Target, the sporulation initiation factor Spo0A C-terminal domain-containing protein of Flavonifractor plautii (possibly a single domain of it): MTNFTLSPTFDAANASQKAELLLRRLGVRRNLVGFDYTVYMSVQVAANPSSLQLITKRLYRETAKQFHTTSIAVERAVRTVIGDCWKLEDHSLLDTLAGRRLTRSPSNSVFIDLVAGYLRYPLS

Starting nanobody (VHH, 118 residues): QVKLEESGGGLVQAGGSLRLSCAASGSVSSIYFMGWFRQAPGKEREFVADIAVKGGRIYYADSVKGRFTIYRDNYKNTVYLQMNSLKPEDTAVYYCNALSALRLRSYWGQGTQVTVSS

Predicted starting complex, target first:
């Protein structure tokens, strides 16, 4: 937990823009309510990577508060986002993000983790 | 490594047209997406248009939809942005972006200035 945190400043605005671009490139429709939820959740997990393992239910609740909705609605909306990525005939970007060829669509938790990991790498 | 070189910027009257080019060199076989962003003075860089190398899926920012067209020349590893019905609000430095499959690394060009006079 503490050893990776020697990189203490995280630019949430930049991370949000990266997440938005990545989601569009993954094939996610921008008009899905889950688009913004996924950006928010991925940025939160990117800022604190250990939070995903301990607070997945808490993360839905916090997202629901942020967007004035319910945890169940957040969970469903993220599944729909993943559906857009998976329904592409060519989901090679998603496979590359995962580091392997996927044979089934990822869970919400796995997907958020993949996006968050991408956000932590600096742009060259 | 991927290098991106933009060209085609310049001064044009409102209502006019301009075509930007972005030529990719280096490890071009690994490119998944090429796209355009722009930055006006005092504003943040904003998305303009994007095209998938495989399959050709295209996306536009709402502010340019219907006026701008992105397309790619498969033989030259070059993406183009045809800009029609230009407005003074389109004045900005336009940057090319490429996403590489190799470590999902993003590359940027140095930018080309577009100035639209009223």

The site comprised the target's helical residues Gln17, Leu21, Arg24, Arg25, Leu26, Ser92, Leu93, Thr96, Leu97 and Tyr118, and its loop residues Gly27, Arg30, Leu88 and Asp90. Numbering is sequential along each chain and follows no antibody scheme.

At the start, the binder surrounded target Arg25 with Phe33, Asp50, Arg57, Asn97 and Leu99. Binder Phe47 and Tyr59 lay against target Arg24, binder Phe37 met target Leu21, and binder Leu104 covered target Thr96, Leu97 and Tyr118. Each design was made from, and compared with, the best one so far, called the template. All structures and binding outcomes here are predictions, with no measurements behind them.

## Design 1: R57H and A101L

Pairing R57H in CDR2 with A101L in CDR3 left predicted binding about the same. Binder Arg57 had hydrogen-bonded to the backbone of target Arg25 and leaned on target Leu88, whereas histidine made no lasting contact. Binder Ala101 had only grazed target Thr96, while leucine reached target Ser92 and Leu93. Binder Tyr32 also lost its contact with target Leu93 and its hydrogen bond to Thr96. Gains and losses may have cancelled, and the starting nanobody remained the template.

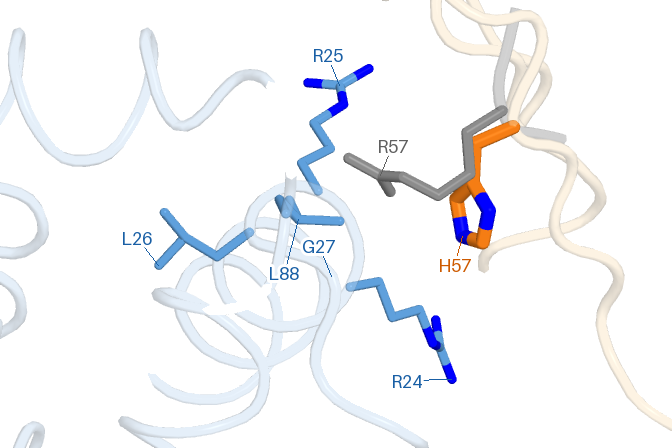
R57H near target Arg24, Arg25 and Leu88, with the old side chain in gray, the new one in orange and target residues in blue. Here and below, any dashes link polar atoms that lie close in one sampled model; the text follows the consensus of the predictions, so the two can differ.

## Design 2: L99F and A101L

With L99F and A101L, both in CDR3, the design outperformed the template in silico. Binder Phe99 kept leucine's contacts with target Arg25 and Leu93 and extended to Tyr118, while binder Leu101 rested against target Ser92, Leu93 and Thr96. Binder Tyr32 switched its hydrogen bond from target Thr96 to Asp90, and binder Asp50 lost some packing against target Arg25. The larger nonpolar side chains probably covered the surface around target Leu93 more fully, though neither can be credited alone. Both were carried forward.

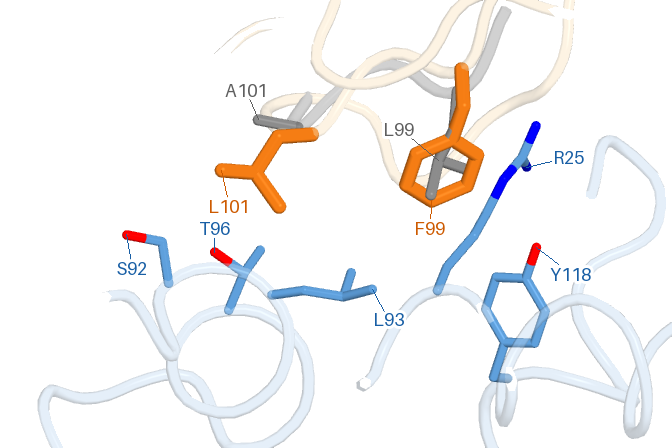
L99F and A101L with target Arg25, Ser92, Leu93, Thr96 and Tyr118.

## Design 3: R57F

The replacement R57F was predicted to bind worse and was dropped. Phenylalanine cannot donate arginine's hydrogen bond to the backbone of target Arg25, and it did not keep the contact with target Leu88 either. A hydrogen bond between binder Glu44 and target Gln17 also disappeared. Losing these contacts with nothing in return was the likely cost.

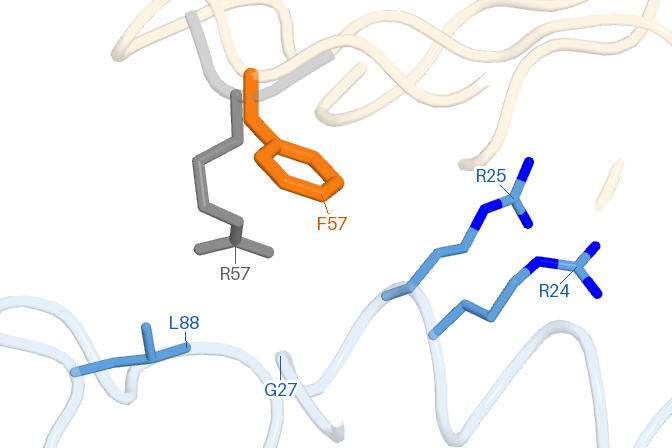
R57F beside target Arg24, Arg25, Gly27 and Leu88.

## Design 4: R57K

R57K scored far below the template, which kept its arginine. The variant could not be placed reliably on the target, so no new contacts could be read. Positive charge alone was apparently insufficient: lysine is shorter and lacks the flat guanidinium group with its several hydrogen-bond donors. That does not explain why the drop was so much larger than with phenylalanine.

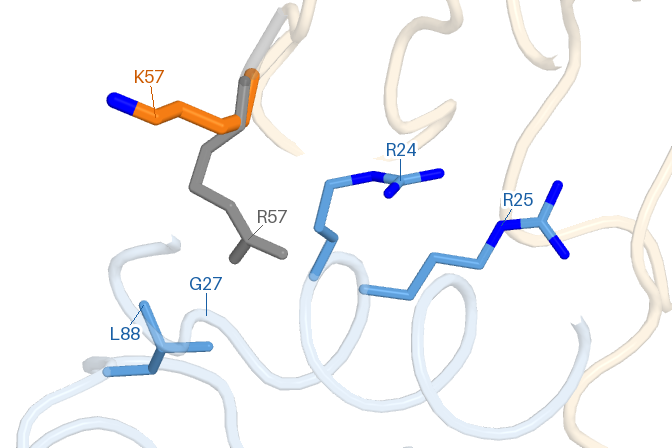
R57K laid onto the template's pose, with target Arg24, Arg25, Gly27 and Leu88.

## Design 5: L104V

Predicted binding was essentially unchanged by L104V in CDR3. The shorter valine still met target Thr96 and Tyr118 but no longer reached Leu97. Binder Tyr32 moved its hydrogen bond to the backbone of target Asp90, and binder Ser106 lost a backbone hydrogen bond with target Leu123. Neither lost contact seemed essential, but with no gain the template retained Leu104.

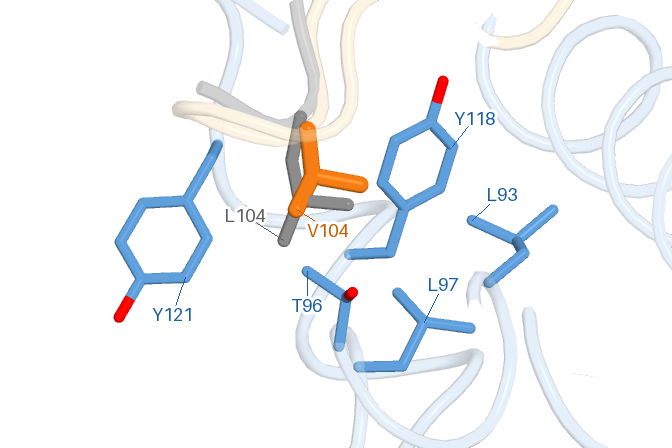
L104V among target Leu93, Thr96, Leu97, Tyr118 and Tyr121.

## Design 6: K54Y

With K54Y in CDR2, predicted binding was far weaker, and the replacement was discarded. Lysine and tyrosine each made only glancing contact with target Asp90. The backbone bond between binder Ser106 and target Leu123 was lost, but Design 5 had tolerated that, so the contacts do not explain the drop. One possibility is electrostatic: binder Lys54 had formed a salt bridge with target Asp90 in the starting complex, and opposite charges attract even without close contact.

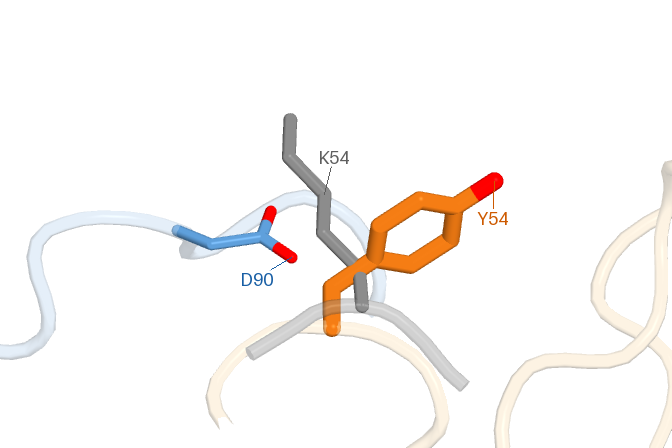
K54Y next to target Asp90.

## Design 7: L101P

L101P underperformed the template by a wide margin in silico and was not kept. Binder Leu101 had covered target Ser92, Leu93 and Thr96, whereas the proline variant gave no trustworthy binding geometry. Proline has less reach, lacks a backbone amide hydrogen and restricts the chain's angles. It may have distorted CDR3, though the uncertain structure could not confirm this.

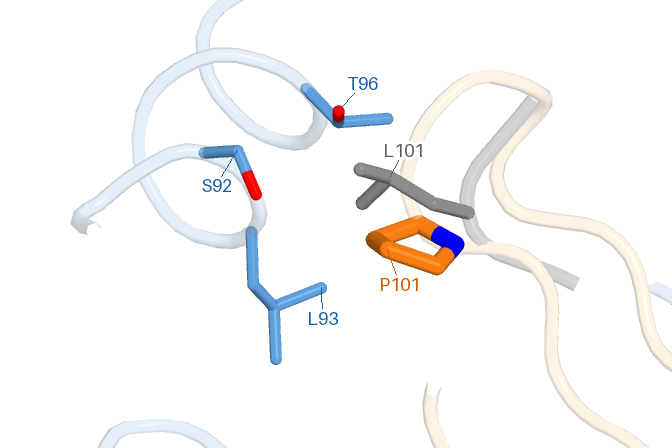
L101P with target Ser92, Leu93 and Thr96.

## Design 8: S106D

The design carrying S106D in CDR3 was predicted to bind better. Serine had made a backbone-to-backbone hydrogen bond with target Leu123, and aspartate instead formed a salt bridge with target Arg25. That arginine was already paired with binder Asp50, but a guanidinium group can engage more than one carboxylate. The added charge pair at the center of the site probably accounted for the gain, and this design became the template.

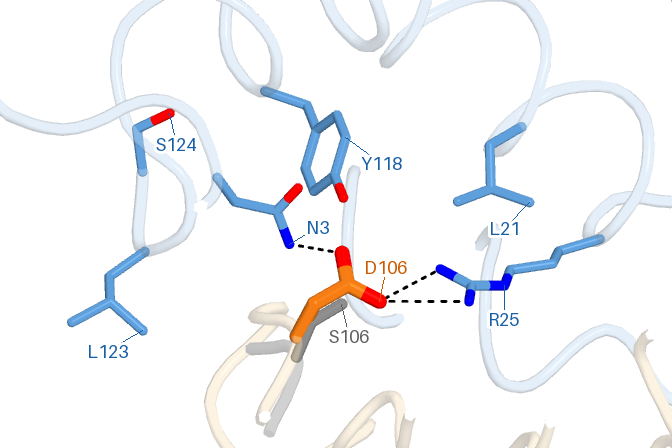
S106D with target Leu21, Arg25, Tyr118, Leu123 and Ser124.

## Design 9: Y32R

Y32R in CDR1 weakened predicted binding, so the template stood. Binder Tyr32 had hydrogen-bonded to target Asp90 and set its ring against both Asp90 and Leu93. Arginine merely brushed target Ser92 and formed no salt bridge with the nearby aspartate. Binder Arg57 also lost contact with target Leu88. This partly polar, partly nonpolar spot seemed to suit a ring bearing a hydroxyl better than a flexible cation.

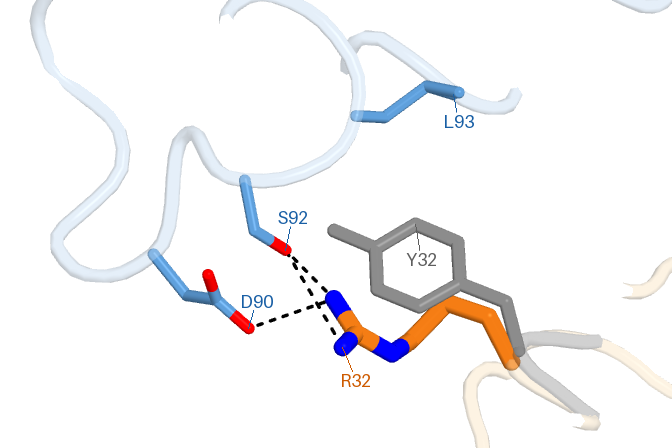
Y32R near target Asp90, Ser92 and Leu93.

## Design 10: F99Y

The F99Y design scored below the template and was set aside. Tyrosine preserved the contacts with target Arg25 and Leu93, but exchanged packing against target Tyr118 for a hydrogen bond to it. Binder Leu101 came away from target Thr96, and binder Tyr32 shifted its hydrogen bond to the backbone of target Asp90. The new bond probably did not repay the lost packing and the cost of stripping water from the hydroxyl.

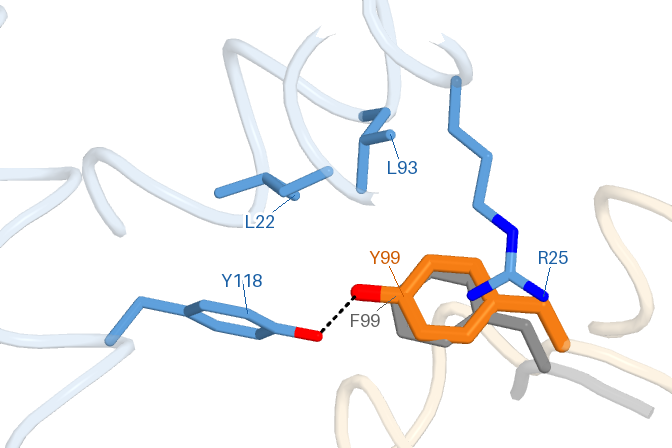
F99Y among target Leu22, Arg25, Leu93 and Tyr118.

## Design 11: R105K

R105K in CDR3 scored about level with the template. Arginine had lain against target Leu123, while lysine only skimmed target Ser124. Both partners sit at the very end of the target chain shown, and this peripheral contact appeared to contribute little. The template kept Arg105.

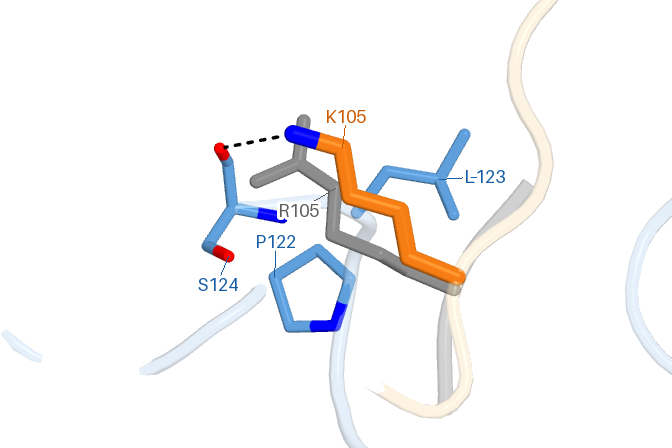
R105K beside target Pro122, Leu123 and Ser124.

## Design 12: F33Y

The CDR1 replacement F33Y made no appreciable difference in silico. The ring stayed against target Arg25 and gained a hydrogen bond to its backbone. However, binder Asp50 lost its salt bridge to that arginine, binder Arg105 left target Leu123, and the hydrogen bond from binder Tyr32 moved to the backbone of target Asp90. The changes may have offset one another, and the template kept Phe33.

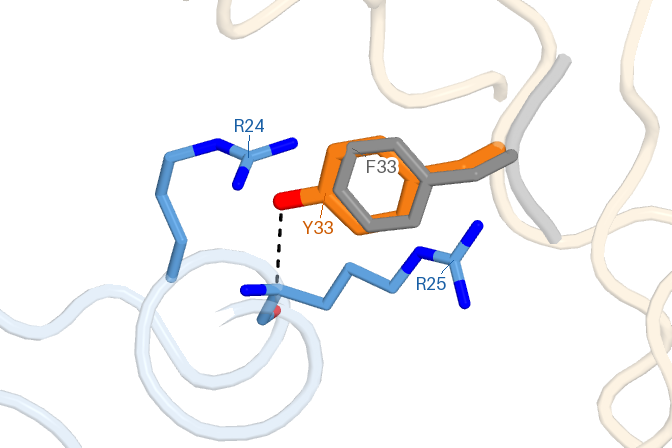
F33Y with target Arg24 and Arg25.

## Design 13: D50Y and R103M

Combining D50Y in CDR2 with R103M in CDR3 made predicted binding far weaker, and neither was adopted. Binder Tyr50 lay against target Arg25 but could not reproduce aspartate's salt bridge. Binder Arg103 had scarcely reached target Pro122, and methionine found no stable partner. Binder Leu104 and Arg105 also lost their contacts with target Tyr118 and Leu123, respectively. The missing carboxylate was the likelier cause, although this pair alone could not establish it.

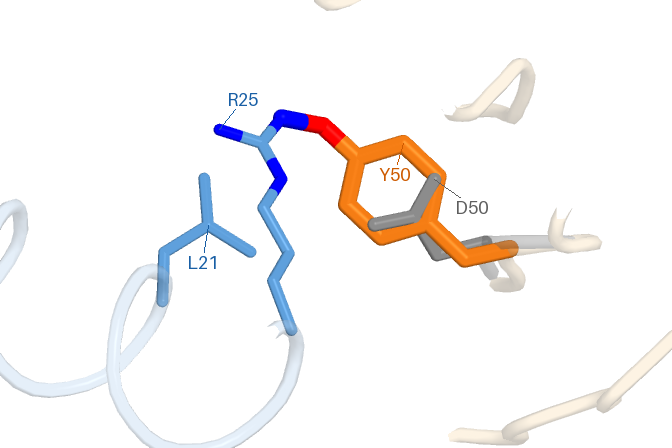
D50Y near target Leu21 and Arg25.

## Design 14: D50M

On its own, D50M was predicted to bind far worse. Methionine traded the salt bridge for packing against target Arg24 and Arg25. Binder Phe99 and Leu104 both lost target Tyr118, and binder Arg105 lost target Leu123. Together with Design 13, this suggested that a small acidic side chain suited these two arginines much better than a larger neutral one, though charge and size were not separated. Asp50 stayed in the template.

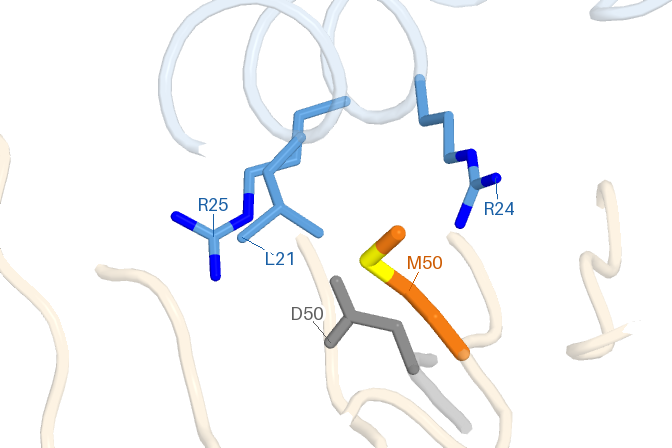
D50M near target Leu21, Arg24 and Arg25.

## Design 15: R103G

R103G scored above the template and was carried forward. Arginine had made only marginal contact with target Pro122, and glycine had no consistent partner. Binder Asp50 moved its salt bridge from target Arg25 to Arg24, binder Tyr32 shifted its hydrogen bond to the backbone of target Asp90, and binder Leu101 lost target Thr96. These contacts do not clearly explain the gain. Glycine may have let CDR3 adopt a more favorable backbone shape, or removing a positive charge may have helped near an arginine-rich site.

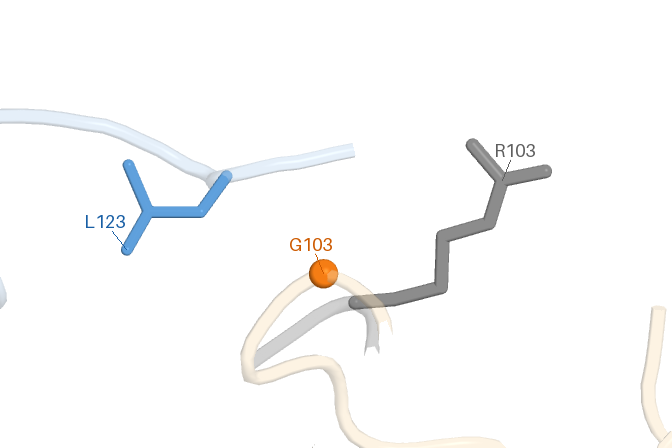
R103G with target Leu123.

## The resulting binder and the site's preferences

Design 15 was the best overall. It combined L99F, A101L, R103G and S106D, all in CDR3, and was predicted to bind far better than the starting nanobody, with a confidently modelled interface.

Final sequence: QVKLEESGGGLVQAGGSLRLSCAASGSVSSIYFMGWFRQAPGKEREFVADIAVKGGRIYYADSVKGRFTIYRDNYKNTVYLQMNSLKPEDTAVYYCNAFSLLGLRDYWGQGTQVTVSS

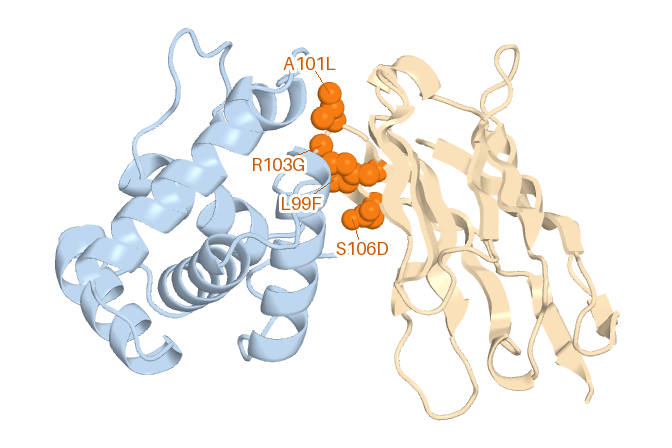
The whole final complex, with the target in pale blue, the binder in pale orange and the side chains that differ from the start as orange spheres.

The predictions favored a binder that met target Arg24 and Arg25 with acidic and aromatic side chains. In the final model, binder Asp50 paired with target Arg24, flanked by binder Phe47 and Tyr59. Binder Asp106 paired with target Arg25, supported by binder Phe33, Phe99 and a hydrogen bond from Asn97, while binder Arg57 held its backbone. The binder's framework also supplied Phe37 against target Leu21 and Glu44 bonded to target Gln17. Binder positions 37, 44, 47, 59 and 97 were never varied, so their preferences remain unknown.

Around target Leu93 and Tyr118, the predictions favored nonpolar cover from binder Phe99, Leu101 and either leucine or valine at 104. Near target Asp90 they favored keeping binder Tyr32 and Lys54, and at binder position 103 they preferred glycine to arginine. Tyrosine at binder position 33 and lysine at 105 were tolerated without benefit.

On the binder, the predictions argued most strongly against large neutral residues at 50, tyrosine at 54, lysine at 57 and proline at 101. They also disfavored arginine at 32, phenylalanine at 57 and an added hydroxyl at 99. Histidine at 57 broke even but was tried only alongside A101L, so arginine remained the best-supported choice there.